Redesigning a nanobody against an Ottowia peptidoglycan-binding domain-containing protein

The target is a peptidoglycan-binding domain-containing protein from Ottowia, possibly a single domain of it: MVTAPLPGRPEPAPVVAPARLTLRDAQTRLNGMGYDAGPADGVVGRRTAAALRAFQRDHGLPDSGRLDEATRQALTAPR

The starting nanobody, numbered sequentially along its chain, is: QVQLQESGGGLVQAGGSLRLSCAKSGRTLIILAMGWFRQAPGKEREFVAAIRWSSGKTNYADSVKGRFTILRDKGMNTAYLQMNSLEPEDTAVYYCAAYGLGPDGVSYSEFWGQGTQVTVSS

The predicted pose of the binder on its target:
Amino acid sequence: MVTAPLPGRPEPAPVVAPARLTLRDAQTRLNGMGYDAGPADGVVGRRTAAALRAFQRDHGLPDSGRLDEATRQALTAPR
Amino acid sequence: QVQLQESGGGLVQAGGSLRLSCAKSGRTLIILAMGWFRQAPGKEREFVAAIRWSSGKTNYADSVKGRFTILRDKGMNTAYLQMNSLEPEDTAVYYCAAYGLGPDGVSYSEFWGQGTQVTVSS
Repeated sequence: MVTAPLPGRPEPAPVVAPARLTLRDAQTRLNGMGYDAGPADGVVGRRTAAALRAFQRDHGLPDSGRLDEATRQALTAPR
Repeated sequence: QVQLQESGGGLVQAGGSLRLSCAKSGRTLIILAMGWFRQAPGKEREFVAAIRWSSGKTNYADSVKGRFTILRDKGMNTAYLQMNSLEPEDTAVYYCAAYGLGPDGVSYSEFWGQGTQVTVSS
């Protein structure tokens, strides 16, 4: 049991939306999806920026190389 | 339910080779990529290699470049990791991962295998 509501309480709300994707999580997902982001260390280096640009281009986003809100959303719904 | 089954692990002497396989079965999944991660005792799980399913494009962790090759067989829904020139530092549990779209065609899904032990003795 990760966390269960106490008996007698209203049914819990739908699962809380996950916290915003961290840079480290994004690096891990980029690597696993075949975009070379380098080590998943939470730091934007050259490889991470290049991987972000490649991912952004493949998903029709401006290829800024930054983990912006649109890119976070696309990393959770790949296209 | 999606299942990933790893095989090919074992004990090998330094300098030797092993080939891991990871076969996807079960529920339909639009596979976007498959890859391998590994975890040595007392360490965090680390990325090893990945292959984009449609294009076949690969990427590798720096520590394995030139020694490991990831391959895929789209017809068998299987990824392979050919590991050559193995070193004791490659000793770890190797986990297969698959990334894809679920039945709604938009939700990201990731699945993990149970892991296969690779032990490299000096």

All structures and binding outcomes here are computed rather than measured.

The first trial makes Ser107→Asp and Tyr108→Val in the binder's CDR3 loop. Ser107 has no lasting partner, while Tyr108 rests on target Met33. Could the pair cost the binder some grip? No, the predicted grip tightens, and this becomes the running best. Asp107 meets target Ala77, while Val108 sits against Met33 and Phe55 and forms backbone-to-backbone hydrogen bonds with Ala74 and Ala77. A smaller hydrophobic side chain may let the backbones approach, though neither substitution is tested alone.

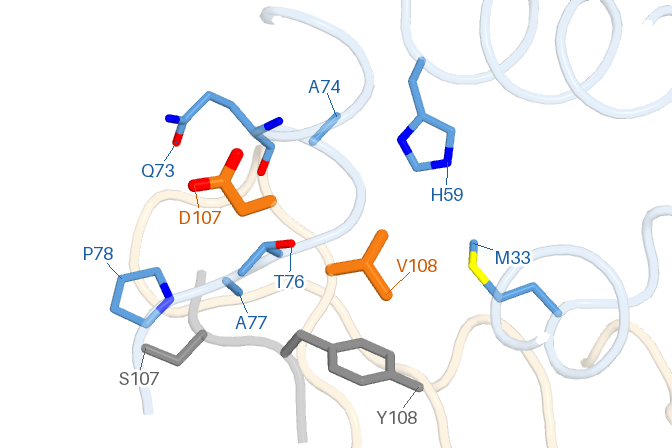
Tyr108→Val and Ser107→Asp near target Met33, Ala74 and Ala77, with old side chains gray, new ones orange and target residues blue. In every panel, a dashed line is a polar contact in that particular model; some don't hold up in repeat predictions, and the text doesn't count them.

Leu32→Gln alters a CDR1 residue that grazes target His59. Is the variant a stronger binder than the running best, or a weaker one? A weaker one, by prediction. Gln32 finds no stable partner, binder Asn59 loses its hydrogen bond to the target's Asn31 backbone, and binder Val108 loses its links to Phe55 and Ala74. The leucine may support the interface indirectly.

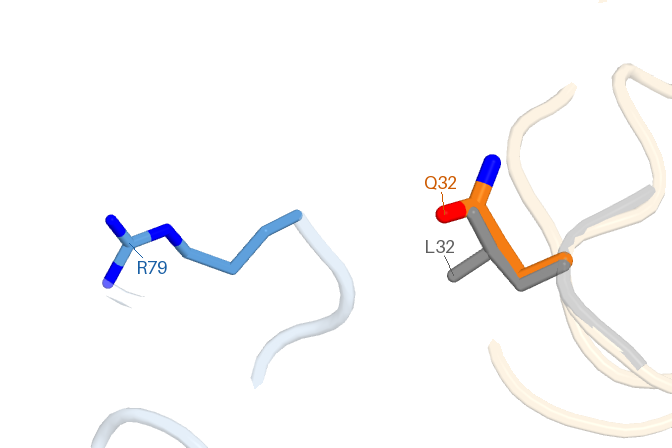
Leu32→Gln with target Arg79, the old binder laid onto the new pose.

In CDR3, Tyr99 lies against target Gly32 and Met33, and Pro103 brushes Pro78. Is it true that Tyr99→Val with Pro103→Leu would impair recognition? True, predicted recognition suffers badly, and no reliable binding arrangement emerges. Valine may be too short to replace the ring, although the proline's loss could also contribute.

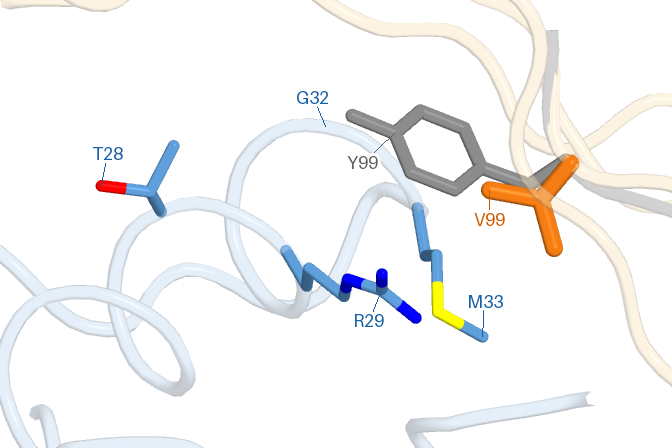
Tyr99→Val, overlaid on the earlier pose, near target Gly32 and Met33.

Ala50→Phe enlarges a CDR2 residue touching target Gly32, while Val108→Leu lengthens the one against Met33 and Phe55. Could they loosen the grip? Yes, the modelled grip loosens greatly, and the binder cannot be placed with confidence. Either site may lack room for the added bulk.

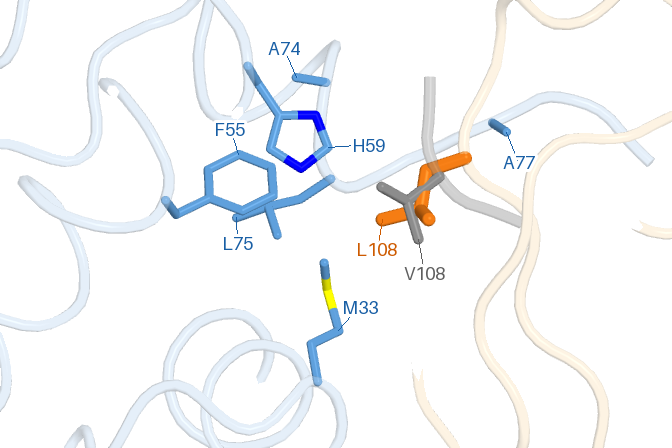
Val108→Leu, overlaid on the earlier pose, near target Met33 and Phe55.

Tyr99→Lys, on its own, replaces the ring covering target Gly32 and Met33. Does it make a stronger binder or a weaker one? A far weaker one is predicted, with no dependable complex. This helical patch probably suits a broad aromatic face better than a flexible, charged chain.

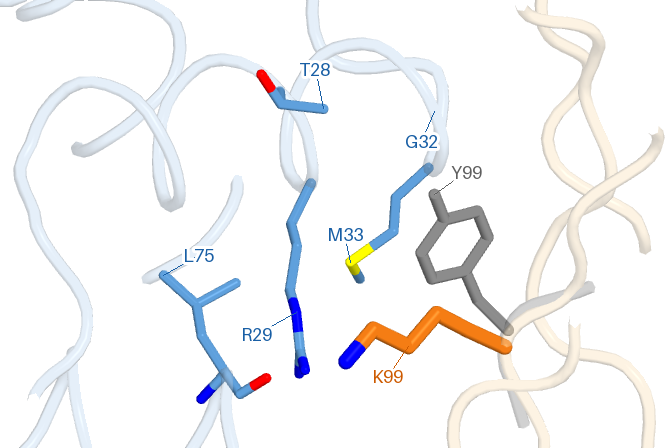
Tyr99→Lys, overlaid on the earlier pose, near target Arg29, Gly32 and Met33.

Arg52 in CDR2 lies along target Gly34 and Tyr35, hydrogen-bonds to the Gly34 backbone and forms a salt bridge with Asp58. Would Arg52→Leu impair recognition? It would, severely, in the prediction, which leaves the binder's placement uncertain. Leucine can supply neither the salt bridge nor a side-chain hydrogen bond, a likely reason for the loss.

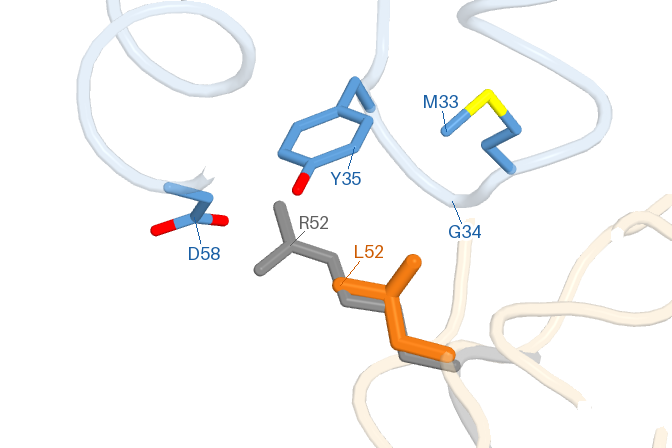
Arg52→Leu, overlaid on the earlier pose, near target Gly34, Tyr35 and Asp58.

Ala33→Asp changes a CDR1 residue resting on target Met33, and Ser109→Glu a CDR3 residue skimming Ala77 and Pro78. Could these acids cost some grip? Yes, the computed grip falls sharply, and no clear binding mode remains. Burying a charge against methionine is plausibly costly, but the two effects cannot be separated.

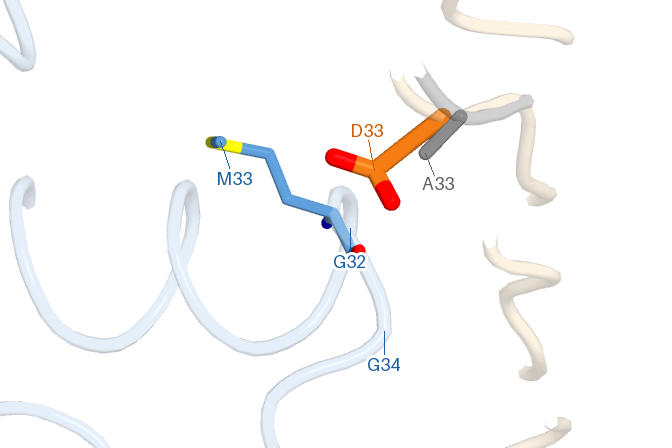
Ala33→Asp, overlaid on the earlier pose, near target Met33.

Ala50→Asp and Pro103→Trp replace the alanine against target Gly32 and the proline lightly touching Pro78. Which describes this variant, stronger or weaker? Much weaker, as modelled, with no trustworthy placement. Both replacements tried for binder Ala50 are larger, so space may be tight there, though each comes with another substitution.

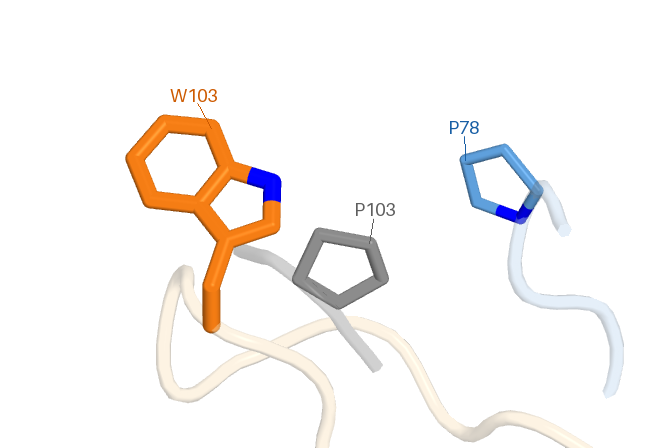
Pro103→Trp, overlaid on the earlier pose, near target Pro78.

Arg52→His puts a polar ring where arginine reaches target Gly34, Tyr35 and Asp58. Is it true that recognition would suffer? True, it is expected to suffer greatly, and the complex is left undefined. Histidine can form hydrogen bonds but is shorter and mostly uncharged, suggesting that polarity alone is insufficient.

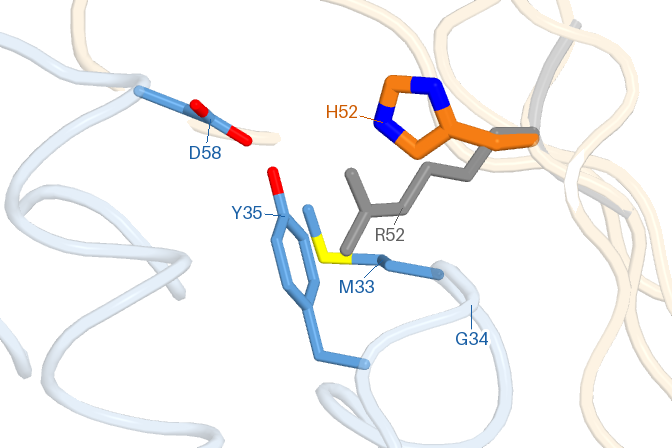
Arg52→His, overlaid on the earlier pose, near target Tyr35 and Asp58.

Arg52→Lys changes the partner of target Asp58, and Pro103→Leu the residue just reaching Pro78. Could the grip slacken? Yes, the predicted grip slackens drastically, with no convincing fit. Lysine keeps the charge, so arginine's reach and flat hydrogen-bonding tip may matter too, although Pro103→Leu clouds that inference.

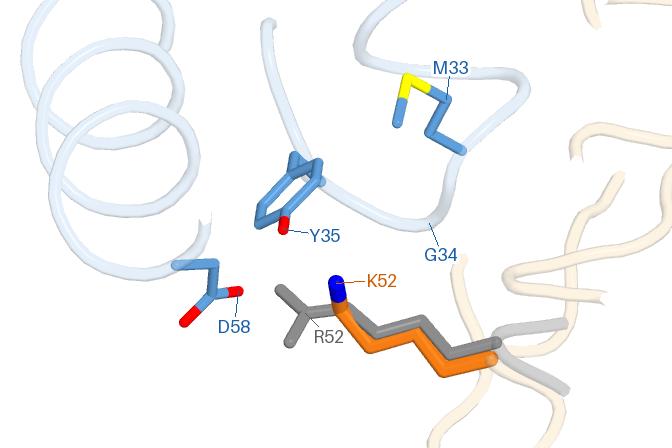
Arg52→Lys near target Gly34, Tyr35 and Asp58.

Gly35→Ala adds a methyl group in CDR1 where the binder grazes target Gly32, and Arg52→Tyr replaces the arginine spanning Gly34, Tyr35 and Asp58. Is the result stronger or weaker? Far weaker, by computation, and its position on the target is unresolved. Losing the salt bridge could explain this, while the alanine's share is unknown.

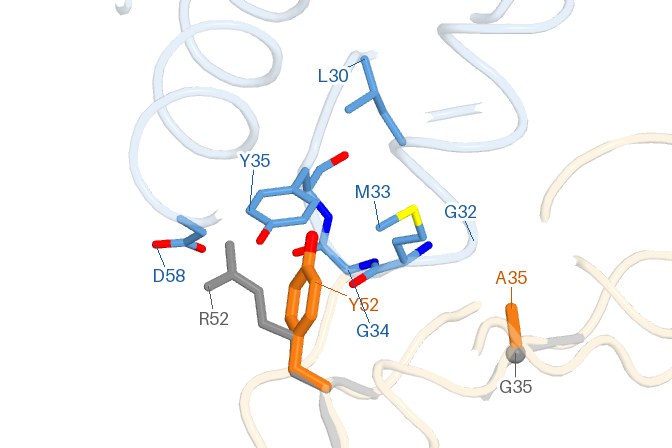
Arg52→Tyr and Gly35→Ala, overlaid on the earlier pose, near target Gly32, Tyr35 and Asp58.

Asn59 in CDR2 hydrogen-bonds to target Asn31 and lies against Gly34 and Asp36. Would Asn59→Leu impair recognition? No, predicted recognition improves, and the substitution joins the running best. Leu59 rests against the same residues without the hydrogen bonds. Elsewhere, target Arg47 loses both a salt bridge with binder Asp62 and an unfavorable closeness to binder Lys65. Nonpolar packing may be worth more here than hydrogen bonds that compete with water.

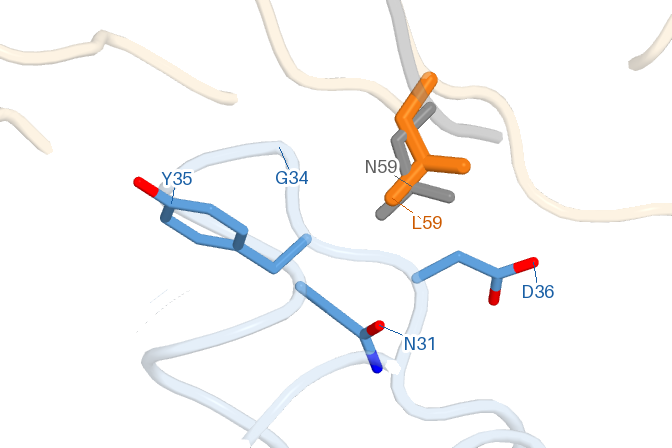
Asn59→Leu near target Asn31, Gly34 and Asp36.

Arg27→Tyr alters a CDR1 residue with no lasting contact, while Arg52→Tyr again replaces the partner of target Gly34, Tyr35 and Asp58. Could this cost some grip? Yes, a great deal of modelled grip, and no credible complex forms. The missing Arg52 is the likelier cause, given the trials that replace it alone.

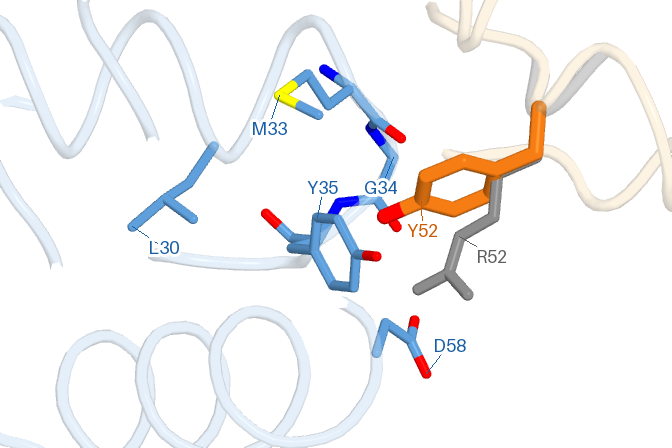
Arg52→Tyr, overlaid on the earlier pose, near target Gly34, Tyr35 and Asp58.

In CDR3, Val106→Arg replaces a residue brushing target His59 and Ala74, and Asp107→Ser restores serine where aspartate meets Ala74 and Ala77. Is this binder stronger or weaker? It is predicted to be stronger, and both substitutions enter the running best. The backbone of Arg106 hydrogen-bonds to target His59, and Ser107 keeps the aspartate's contacts. The new bond may help, though neither substitution can be credited separately.

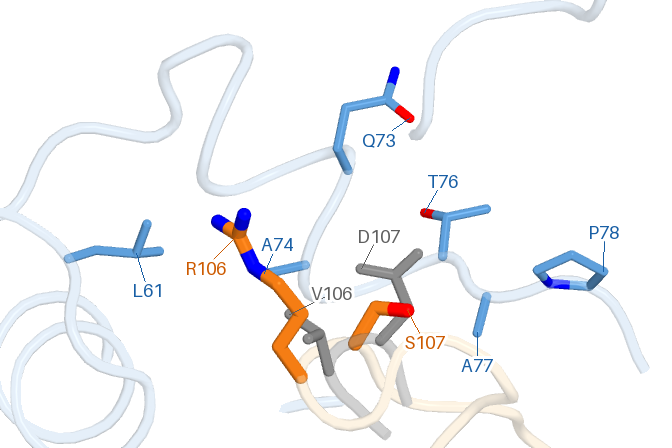
Asp107→Ser and Val106→Arg near target Leu61, Gln73, Ala74 and Ala77.

Binder Leu59 covers target Asn31, Gly34 and Asp36, and Gly102 in CDR3 just reaches Ala77. Is it true that Leu59→Arg with Gly102→Tyr would impair recognition? True, computed recognition drops steeply. Arg59 gains a salt bridge with target Asp36 but leaves Asn31 and nears the positive Arg47, while Tyr102 holds no contact. Binder Ser107 gains a hydrogen bond to the target's Gln73 backbone, but the links from binder Arg52, Arg106 and Val108 to Asp58, His59 and Leu75, respectively, disappear. Repulsion or a shifted loop may outweigh the gains.

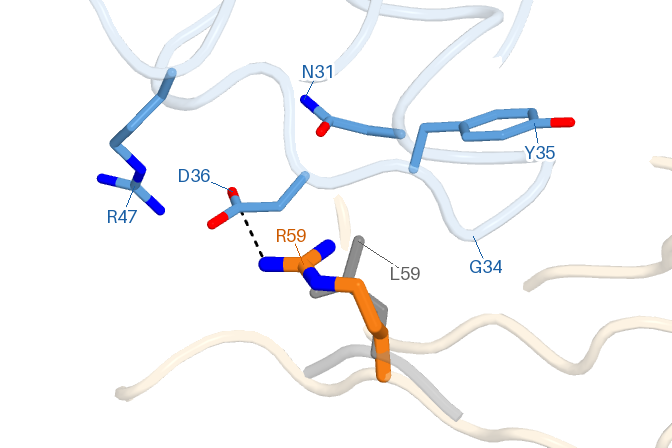
Leu59→Arg near target Asn31, Asp36 and Arg47.

Ala33→Leu enlarges the binder residue on target Met33, and Arg52→Leu removes the arginine bonded to Gly34 and Asp58. Could the grip loosen? Yes, the expected loss is large, with no settled binding mode. Arg52→Leu has that effect alone, so little can be learned about binder position 33.

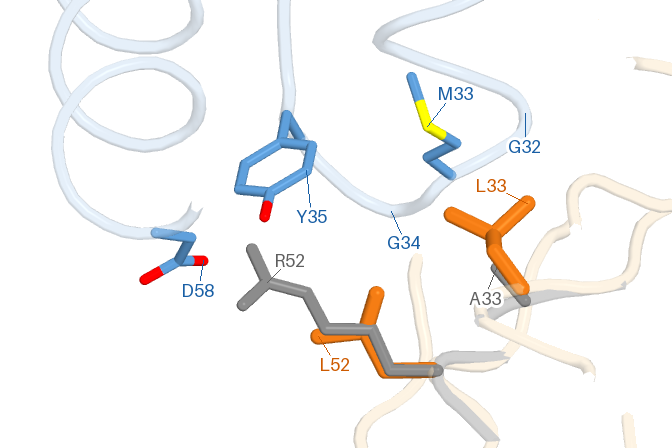
Arg52→Leu and Ala33→Leu, overlaid on the earlier pose, near target Met33 and Asp58.

Phe111→Tyr adds a hydroxyl to a CDR3 ring leaning on target Arg79. Does that give a stronger binder or a weaker one? Neither; predicted binding is about equal, and the running best keeps Phe111. Tyr111 makes no persistent contact, suggesting that this interaction contributes little.

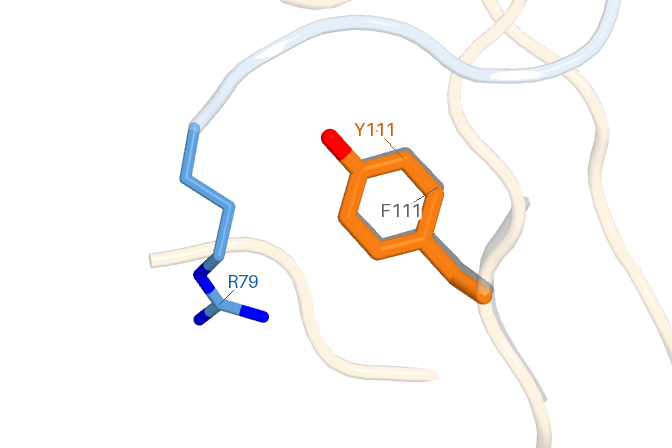
Phe111→Tyr with target Arg79.

Binder Ser107 touches target Ala74 and Ala77, while Val108 bonds to their backbones and nestles against Met33, Phe55 and Leu75. Would Ser107→Leu with Val108→Asn impair recognition? Yes, modelled recognition is much poorer. Leu107 only grazes target His59, and Asn108 retains just Met33 and a hydrogen bond to the Ala74 backbone. Binder Tyr99 also loses target Arg29, and Arg106 its bond to His59. Asparagine probably suits the hydrophobic patch poorly, though the bulkier leucine may also displace the loop.

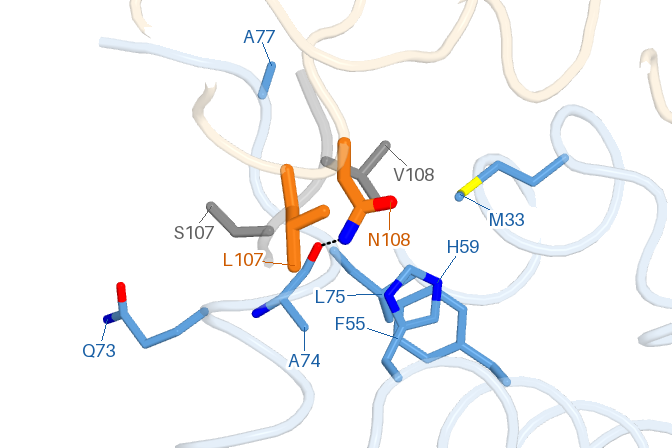
Val108→Asn and Ser107→Leu near target Met33, Phe55, His59 and Ala74.

The best design overall carries Asn59→Leu, Val106→Arg and Tyr108→Val, and is predicted to bind far better than the starting nanobody, with a confidently modelled interface: QVQLQESGGGLVQAGGSLRLSCAKSGRTLIILAMGWFRQAPGKEREFVAAIRWSSGKTLYADSVKGRFTILRDKGMNTAYLQMNSLEPEDTAVYYCAAYGLGPDGRSVSEFWGQGTQVTVSS

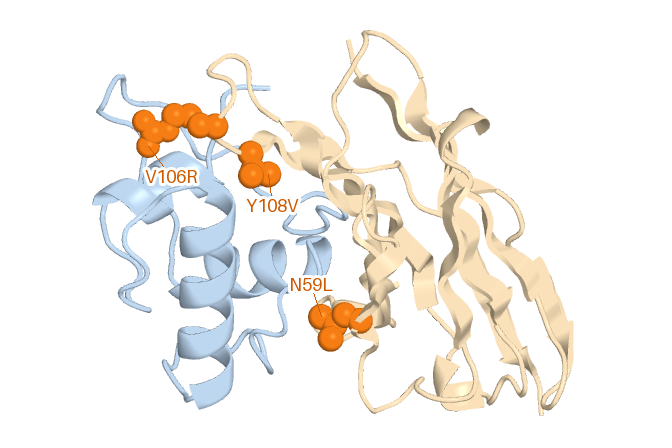
The final complex, with the target pale blue, the binder pale orange and side chains that differ from the start as orange spheres.

The predictions favor a binder that fits closely around the target's Asn31 to Asp36 stretch. On the binder, that means arginine at 52 to reach target Gly34 and Asp58, tyrosine at 99 over Gly32 and Met33, leucine at 59, and probably small residues at 33 and 50. Framework Phe37 and Phe47 add packing, while binder Glu44 and Glu110 pair with target Arg24 and Arg29, though no trial tests these.

In CDR3, the favored design has a compact hydrophobic residue at 108 against target Met33, Phe55 and Leu75, a small one at 107, and backbone hydrogen bonds to target His59, Ala74 and Ala77. The predictions argue against replacing binder Arg52, or putting lysine at 99 or glutamine at 32. Less certainly, because the substitutions come in pairs, they disfavor charge at binder positions 33, 50 or 59, bulk at 50, and a longer or polar replacement for Val108.